The target is rifampin ADP-ribosyl transferase from Lactobacillales.

Target sequence: MEKVHDEGPFYHGTKAELKIGDYLRAGFVSNYDSRVTMNHIYFTALKDGAGFAAQIAAGKAEVPHVYLVEPTGPYENDPNVTDKKFSGNPTRSYRSTAPLKVIAEVTDWTRQPQDKIDILRKKITTRATNSKTAIIN

Starting nanobody (VHH), numbered sequentially: EVQLVESGGGLVQPGGSLTLSCAASGFTVSSYLMAWYRQAPGKKRELVAGIRRNGSKFYMDSVKGRFTISRDNAKNSVYLQMNSLRAEDTAVYYCAALSNNPDDPRRYWGQGTLVTVSS

Predicted starting complex, target first:
């Protein structure tokens, strides 16, 4: 198991509206396969990566939010992006079975154009119906 | 009977320094995530810096390299050393204690201390 040396700051992107002090817990349905309930909560040290995830979650209809978060327990590299297309964990993505504490909302993240987000959401939906791509839960 | 009392705010010229203090009572500062937030007029409250229970620290990009958070467990206090102050650092500064235990929803705020950076 690769040791995690990254101490943040960490971010979580979501469509959920949260307050300072709230806890984010696992149990969300996967944005990548609606048949999978995630048993980990995910976060990243890259603010704009969290922003991208928030836009994917929100789509056209909802408002994306990026929160600065603190893990409340042990965390590990996200196996869905670690040592895949690129060696290591270049997106600085992590997951934990313990909740995340919301400590701030940040708004100074870079927005991707909505048409780009719409294209990527369509690709995710197509990939989910093709069941060949497995989510590591 | 939990209290966080900030002090040390004031008027300072650009490039100057201030030390903010946060004295805690009713709980032990080393048992919480301790943080400084600030709020400028008409803006949302934003995080500035934090110190974890294990003593590790984190800073927002806007203050990194200029501000230092510290904790004195014997005095049950947290400090924010602010150097190279700029006009955009003008705000009311709040000390906060946030539980990092999911079974404990408690969060505490001080009343704030005003920092004005102006020539």
């Amino acid at each position: 198991m690769e040791k995690v040396h990254d101490e943040g700051p960490f971010y979580h992107g979501t469509k959920a509206e949260l307050k300072i002090g709230d806890y984010l817990r696992a149990g969300f349905v996967s944005n990548y396969d609606s048949r999978v309930t995630m048993n980990h909560i995910y976060f990243t040290a890259l603010k704009d990566g969290a922003g991208f995830a928030a836009q994917i979650a929100a789509g056209k209809a909802e408002v994306p939010h990026v929160y600065l978060v603190e893990p409340t327990g042990p965390y590990e590299n996200d196996p869905n992006v670690t040592d895949k297309k690129f060696s290591g964990n270049p997106t600085r993505s992590y997951r934990s079975t313990a909740p995340l504490k919301v400590i701030a909302e940040v708004t100074d993240w870079t927005r991707q154009p909505q048409d780009k987000i719409d294209i990527l959401r369509k690709k995710i939906t197509t990939r989910a119906t093709n069941s060949k791509t497995a989510i590591i839960n | 009977e939990v209290q966080l009392v900030e002090s040390g705010g004031g008027l300072v010229q650009p490039g100057g320094s201030l030390t903010l203090s946060c004295a805690a009572s009713g709980f032990t500062v080393s048992s919480y995530l301790m943080a400084w937030y600030r709020q400028a007029p008409g803006k949302k409250r934003e995080l500035v810096a934090g110190i974890r229970r294990n003593g590790s620290k984190f800073y927002m990009d806007s203050v990194k390299g200029r501000f230092t958070i510290s904790r004195d467990n014997a005095k049950n206090s947290v400090y924010l050393q602010m150097n190279s102050l700029r006009a955009e650092d003008t705000a009311v500064y709040y000390c906060a204690a946030l539980s990092n235990n999911p079974d404990d929803p408690r969060r505490y705020w001080g009343q704030g201390t005003l920092v004005t950076v102006s020539s």

All structures and binding effects described here were computed, and none was measured.

## Variant 1: N101W

N101, in the binder's CDR3, hydrogen-bonded to target Y23 through its backbone. Tryptophan was predicted to diminish binding, so the starting design remained the reference. The backbone bond survived and binder D103 gained a salt bridge to target R25, but binder P102 lost its packing against Y23. The large ring may have shifted the loop without adding packing of its own.

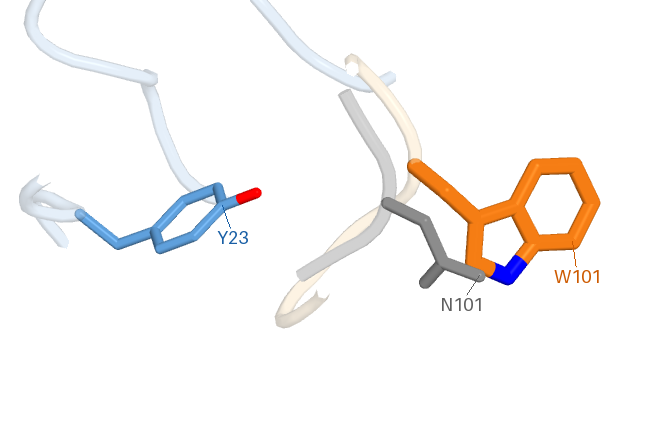
N101W beside target Y23, with the old side chain gray, the new one orange and target residues blue. Dashes in these pictures mark polar contacts in a single prediction; the description keeps to bonds found in a majority of the models.

## Variant 2: P102W

The CDR3 proline rested against target Y23, T72 and P99. Replacing it with tryptophan was predicted to be severely damaging. No reliable binding pose emerged, so the cause is uncertain, though the indole may have been too large for this site.

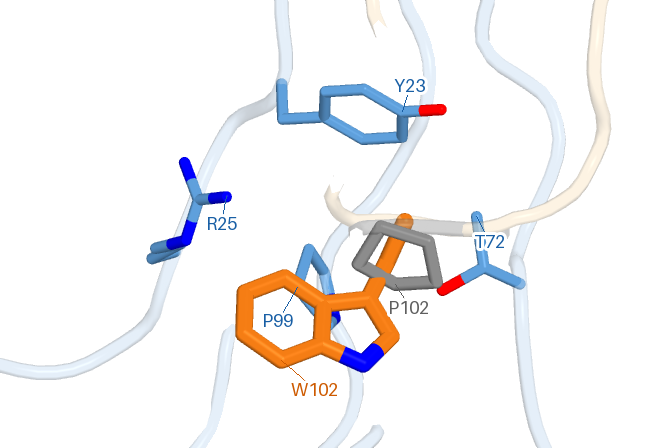
P102W with target Y23, R25, T72 and P99.

## Variant 3: R107G

R107, late in CDR3, hydrogen-bonded to the target's I20 backbone, lay against G21 and formed a salt bridge with D22. With glycine, predicted binding was essentially unchanged, and the substitution was not kept. Glycine made no lasting target contact, which suggests that the arginine's interactions brought little net benefit.

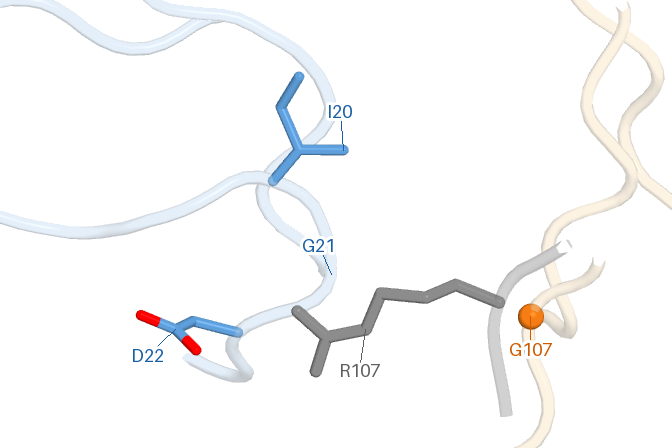
R107G with target I20, G21 and D22.

## Variant 4: N100L

N100 in CDR3 touched target T72 and hydrogen-bonded to the backbone of target P71. Leucine was predicted to boost binding, and this variant became the reference.

L100 gave up the hydrogen bond but packed against target E70, T72 and K101. Glutamate and lysine have hydrocarbon stems beneath their charged tips, and leucine probably covered these better than asparagine did. That apparently outweighed the packing lost between binder F58 and target I103, and between binder P102 and target Y23.

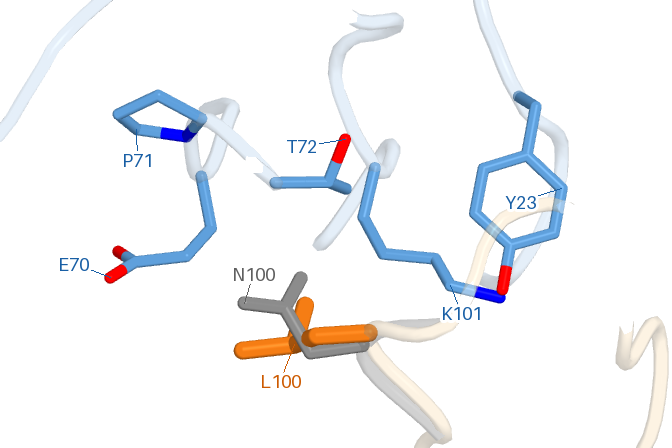
N100L among target Y23, E70, P71, T72 and K101.

## Variant 5: P102L

In the new reference, binder P102 sat against target T72 and P99, with a backbone hydrogen bond to target R25. Leucine brought a predicted loss and was dropped. It touched target Y23, T72 and P99 but lacked the R25 bond. Proline's ring may have held a backbone shape that extra hydrophobic contact could not replace.

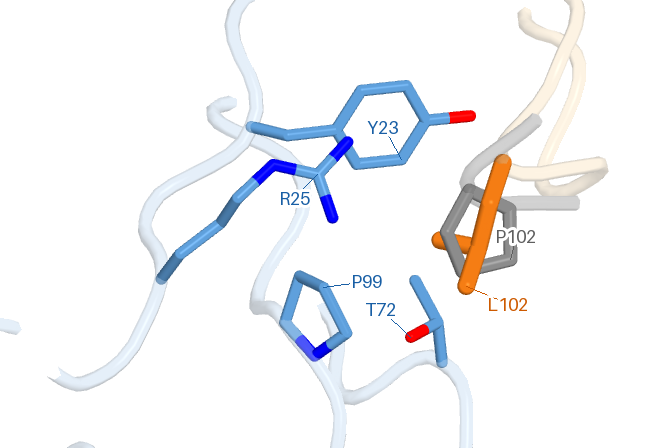
P102L with target Y23, R25, T72 and P99.

## Variant 6: P102M

Methionine replaced the same proline, which contacted target R25, T72 and P99. Predicted binding was sharply reduced, and proline stayed. M102 reached Y23 and P99 but lost T72 and R25, while binder D104 lost its backbone bond to target Y23. With tryptophan, leucine and methionine all unfavorable, the position seemed to depend on proline's compact, rigid shape.

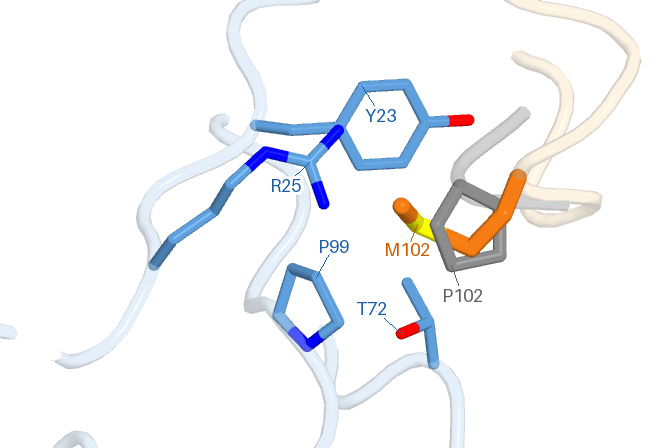
P102M with target Y23, R25, T72 and P99.

## Variant 7: S99K

The backbone of S99 in CDR3 hydrogen-bonded to target Y23 and K101. Lysine was predicted to be damaging and was not retained. Both bonds persisted, but binder L100 came off target T72, and binder P102 and D104 lost their backbone bonds to the target. The larger side chain probably disturbed the surrounding loop.

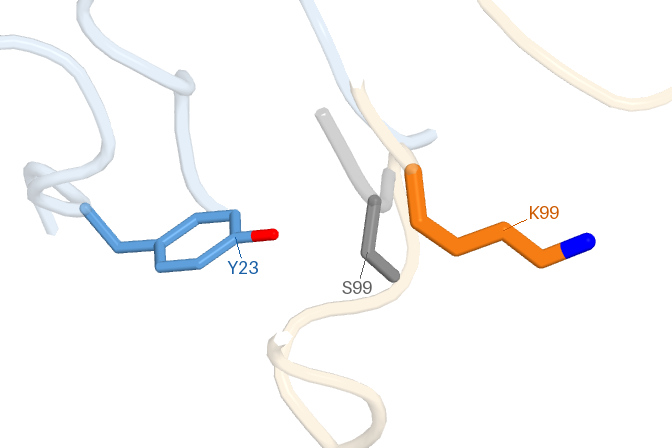
S99K beside target Y23.

## Variant 8: R107D

Aspartate reversed the charge of binder R107, which still contacted target I20, G21 and D22. The substitution was predicted to be advantageous, making N100L+R107D the reference.

D107 traded those contacts for a salt bridge with target K101. Binder L33 and F58 also settled onto target I103, and P102 regained target Y23, although some other contacts were lost. Since simply removing the arginine had been neutral in the starting design, the gain likely came from giving K101 an acidic partner.

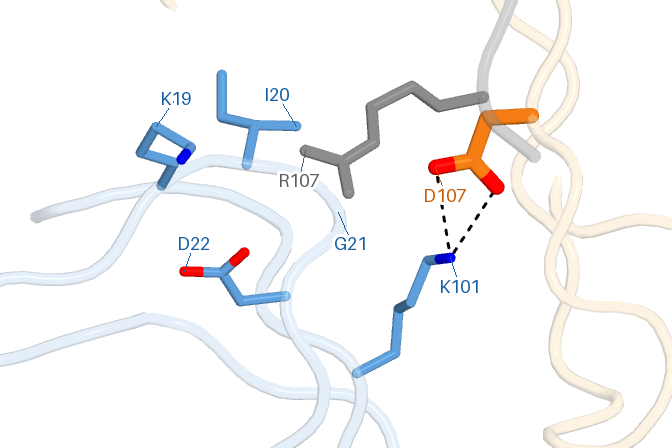
R107D with target K19, I20, G21, D22 and K101.

## Variant 9: V29F

V29, in CDR1, had no persistent contact with the target. Phenylalanine was predicted to be tolerated, with no gain to carry forward. It also stayed off the target, which probably explains the indifference, even though binder L33 and F58 lost contact with target I103.

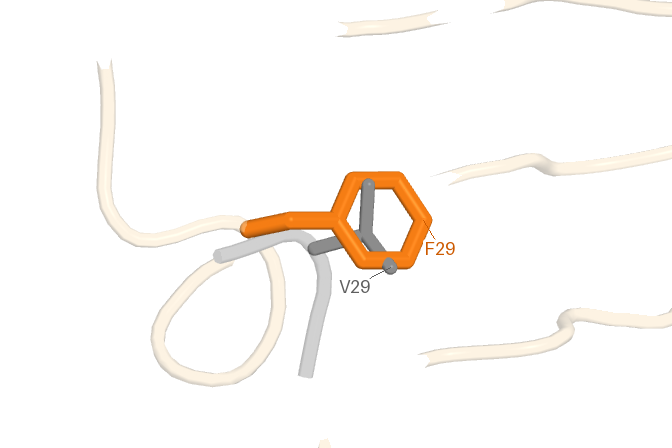
V29F, with no target residue near enough to be drawn.

## Variant 10: R52E

R52 in CDR2 lay against target E70, formed a salt bridge with it and hydrogen-bonded to the target's E7 backbone. Glutamate caused a large predicted loss and was discarded. The variant could not be placed on the target with confidence. Repulsion is a plausible cause, since the new negative charge would have faced two target glutamates.

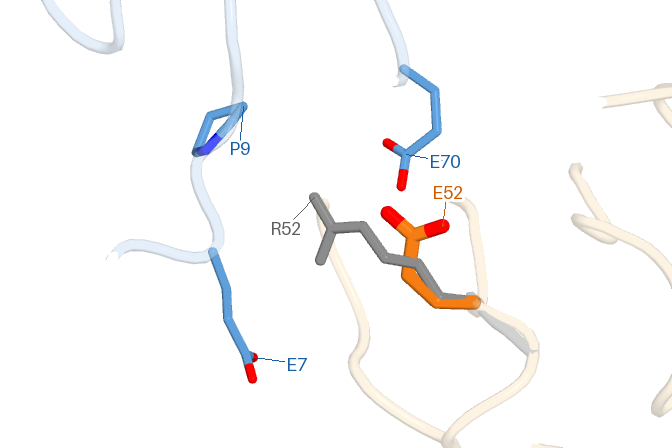
R52E laid onto the reference pose, with target E7, P9 and E70.

## Variant 11: L98E

L98, near the start of CDR3, made hydrophobic contact with target I103. Glutamate left predicted binding about the same, so leucine stayed. E98 formed a salt bridge with target K101 in place of that packing, while binder Y37 lost its hold on target I20 and the I103 backbone. The gains and losses may have roughly cancelled.

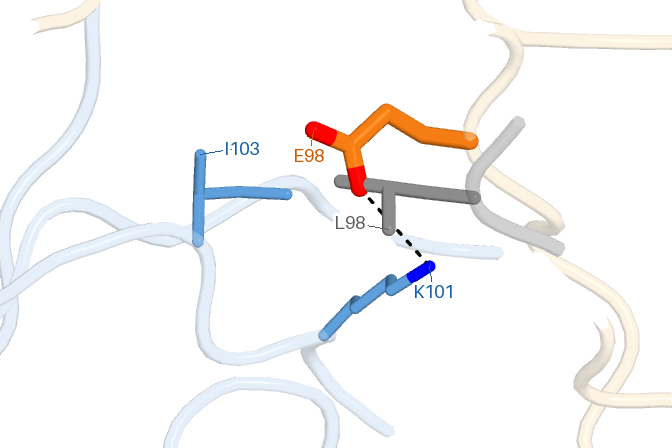
L98E with target K101 and I103.

## Variant 12: S99I

Binder S99 still used its backbone to bond with target Y23 and K101. Isoleucine was predicted to diminish binding, and the reference stood. The bonds remained and a few contacts appeared elsewhere, but binder P102 left target T72 and binder P105 left target Y23. As with lysine, extra bulk seemed to alter how the loop sat.

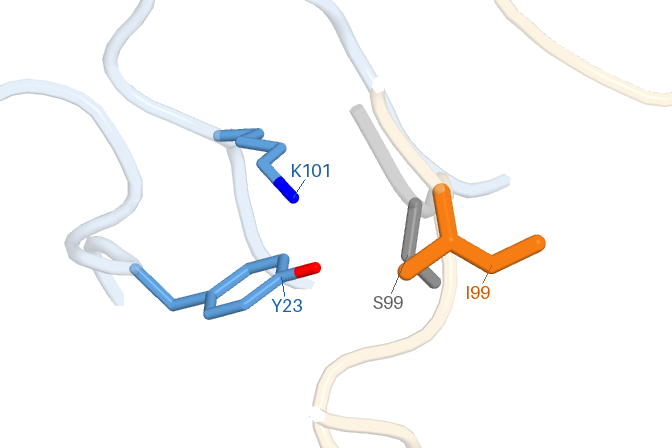
S99I with target Y23 and K101.

## Variant 13: P105G

P105 in CDR3 leaned on target Y23. Predicted binding was effectively unchanged with glycine, which was not adopted. That packing disappeared, while the backbones of binder N101 and P102 gained bonds to target Y23 and R25, respectively. These may have compensated for the missing ring.

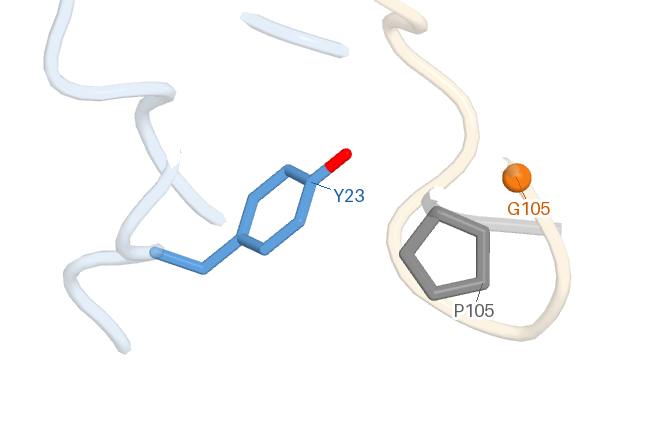
P105G beside target Y23.

## Variant 14: L100F

Binder L100 nestled against target E70, T72 and K101. Phenylalanine reduced predicted binding, so leucine was kept. The ring touched the same residues, but binder P102 lost target Y23 and T72. A bulkier, flatter side chain probably occupied this patch at the nearby proline's expense.

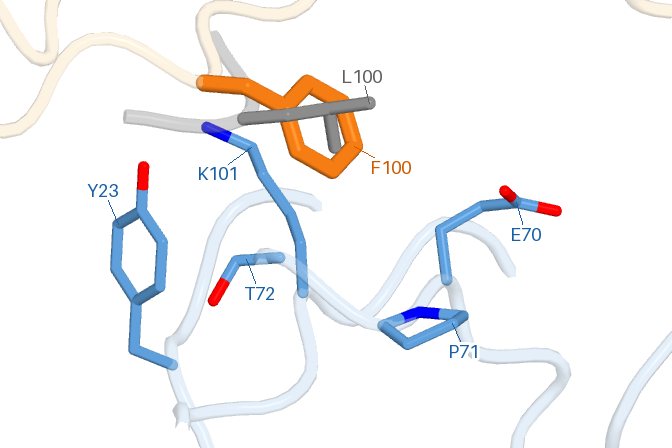
L100F among target Y23, E70, P71, T72 and K101.

## Variant 15: R52G

This substitution removed the CDR2 side chain that paired with target E70 and bonded to the target's E7 backbone. It was predicted to be tolerated, and the reference did not change. G52 made no stable target contact, though binder F58 reached target L68 and binder S99 gained a hydrogen bond to target Y23. This suggests that R52E suffered more from the added negative charge than from the missing arginine.

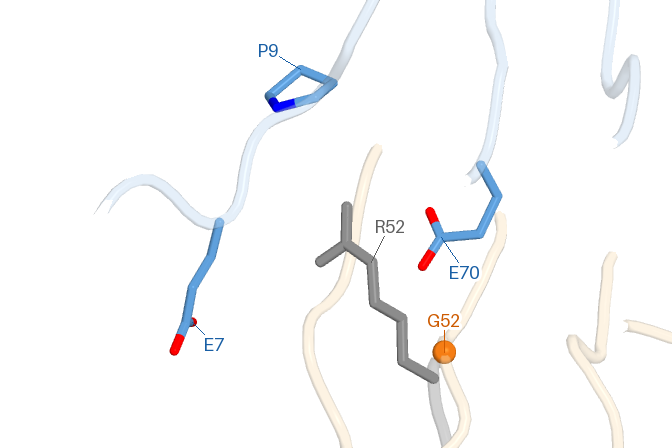
R52G with target E7, P9 and E70.

## Variant 16: S56N

S56 in CDR2 only grazed target E7. Asparagine was predicted to be neutral and was not carried forward. It formed a hydrogen bond to E7, but such a bond at the edge of an interface may do little more than replace one to water.

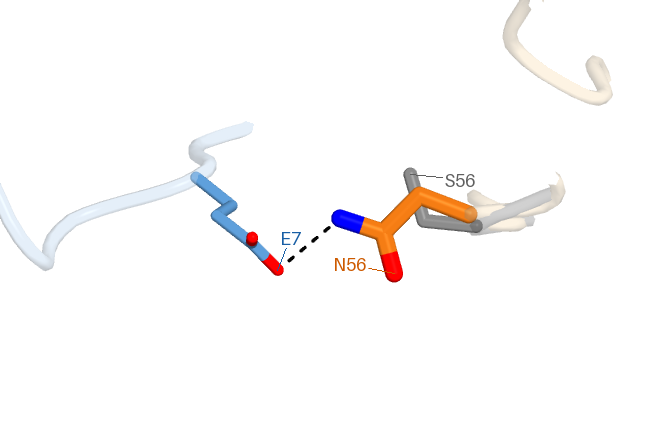
S56N beside target E7.

## The final design and what the target favors

The best design was N100L+R107D, with a confidently modelled interface and a large predicted gain over the start.

Final sequence: EVQLVESGGGLVQPGGSLTLSCAASGFTVSSYLMAWYRQAPGKKRELVAGIRRNGSKFYMDSVKGRFTISRDNAKNSVYLQMNSLRAEDTAVYYCAALSLNPDDPRDYWGQGTLVTVSS

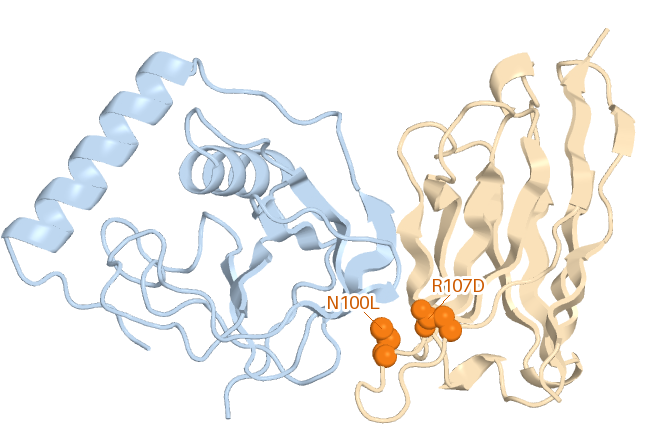
The final complex, with the target pale blue, the binder pale orange and the substituted side chains L100 and D107 as orange spheres.

The predictions favor a CDR3 fitted closely to the target surface around Y23, E70, T72 and K101. On the binder, that means a medium-sized aliphatic side chain such as leucine at 100, and aspartate at 107 to pair with target K101. It also means a small serine at 99 and proline at 102, probably to preserve the loop's shape.

Binder L33, Y37, L47, F58, M60 and W109 covered a hydrophobic patch formed by target I20, L68, I103 and A104. Binder D61 paired with target K47, though it also lay near the like-charged target D108. None of these binder positions was varied, so their preferences remain untested.

The predictions argue against larger residues at binder positions 99 and 102, phenylalanine at 100, tryptophan at 101 and a negative charge at 52, where either arginine or glycine was acceptable. Positions 29, 56, 98 and 105 tolerated the substitutions tried without benefiting from them, even where a new hydrogen bond or salt bridge formed.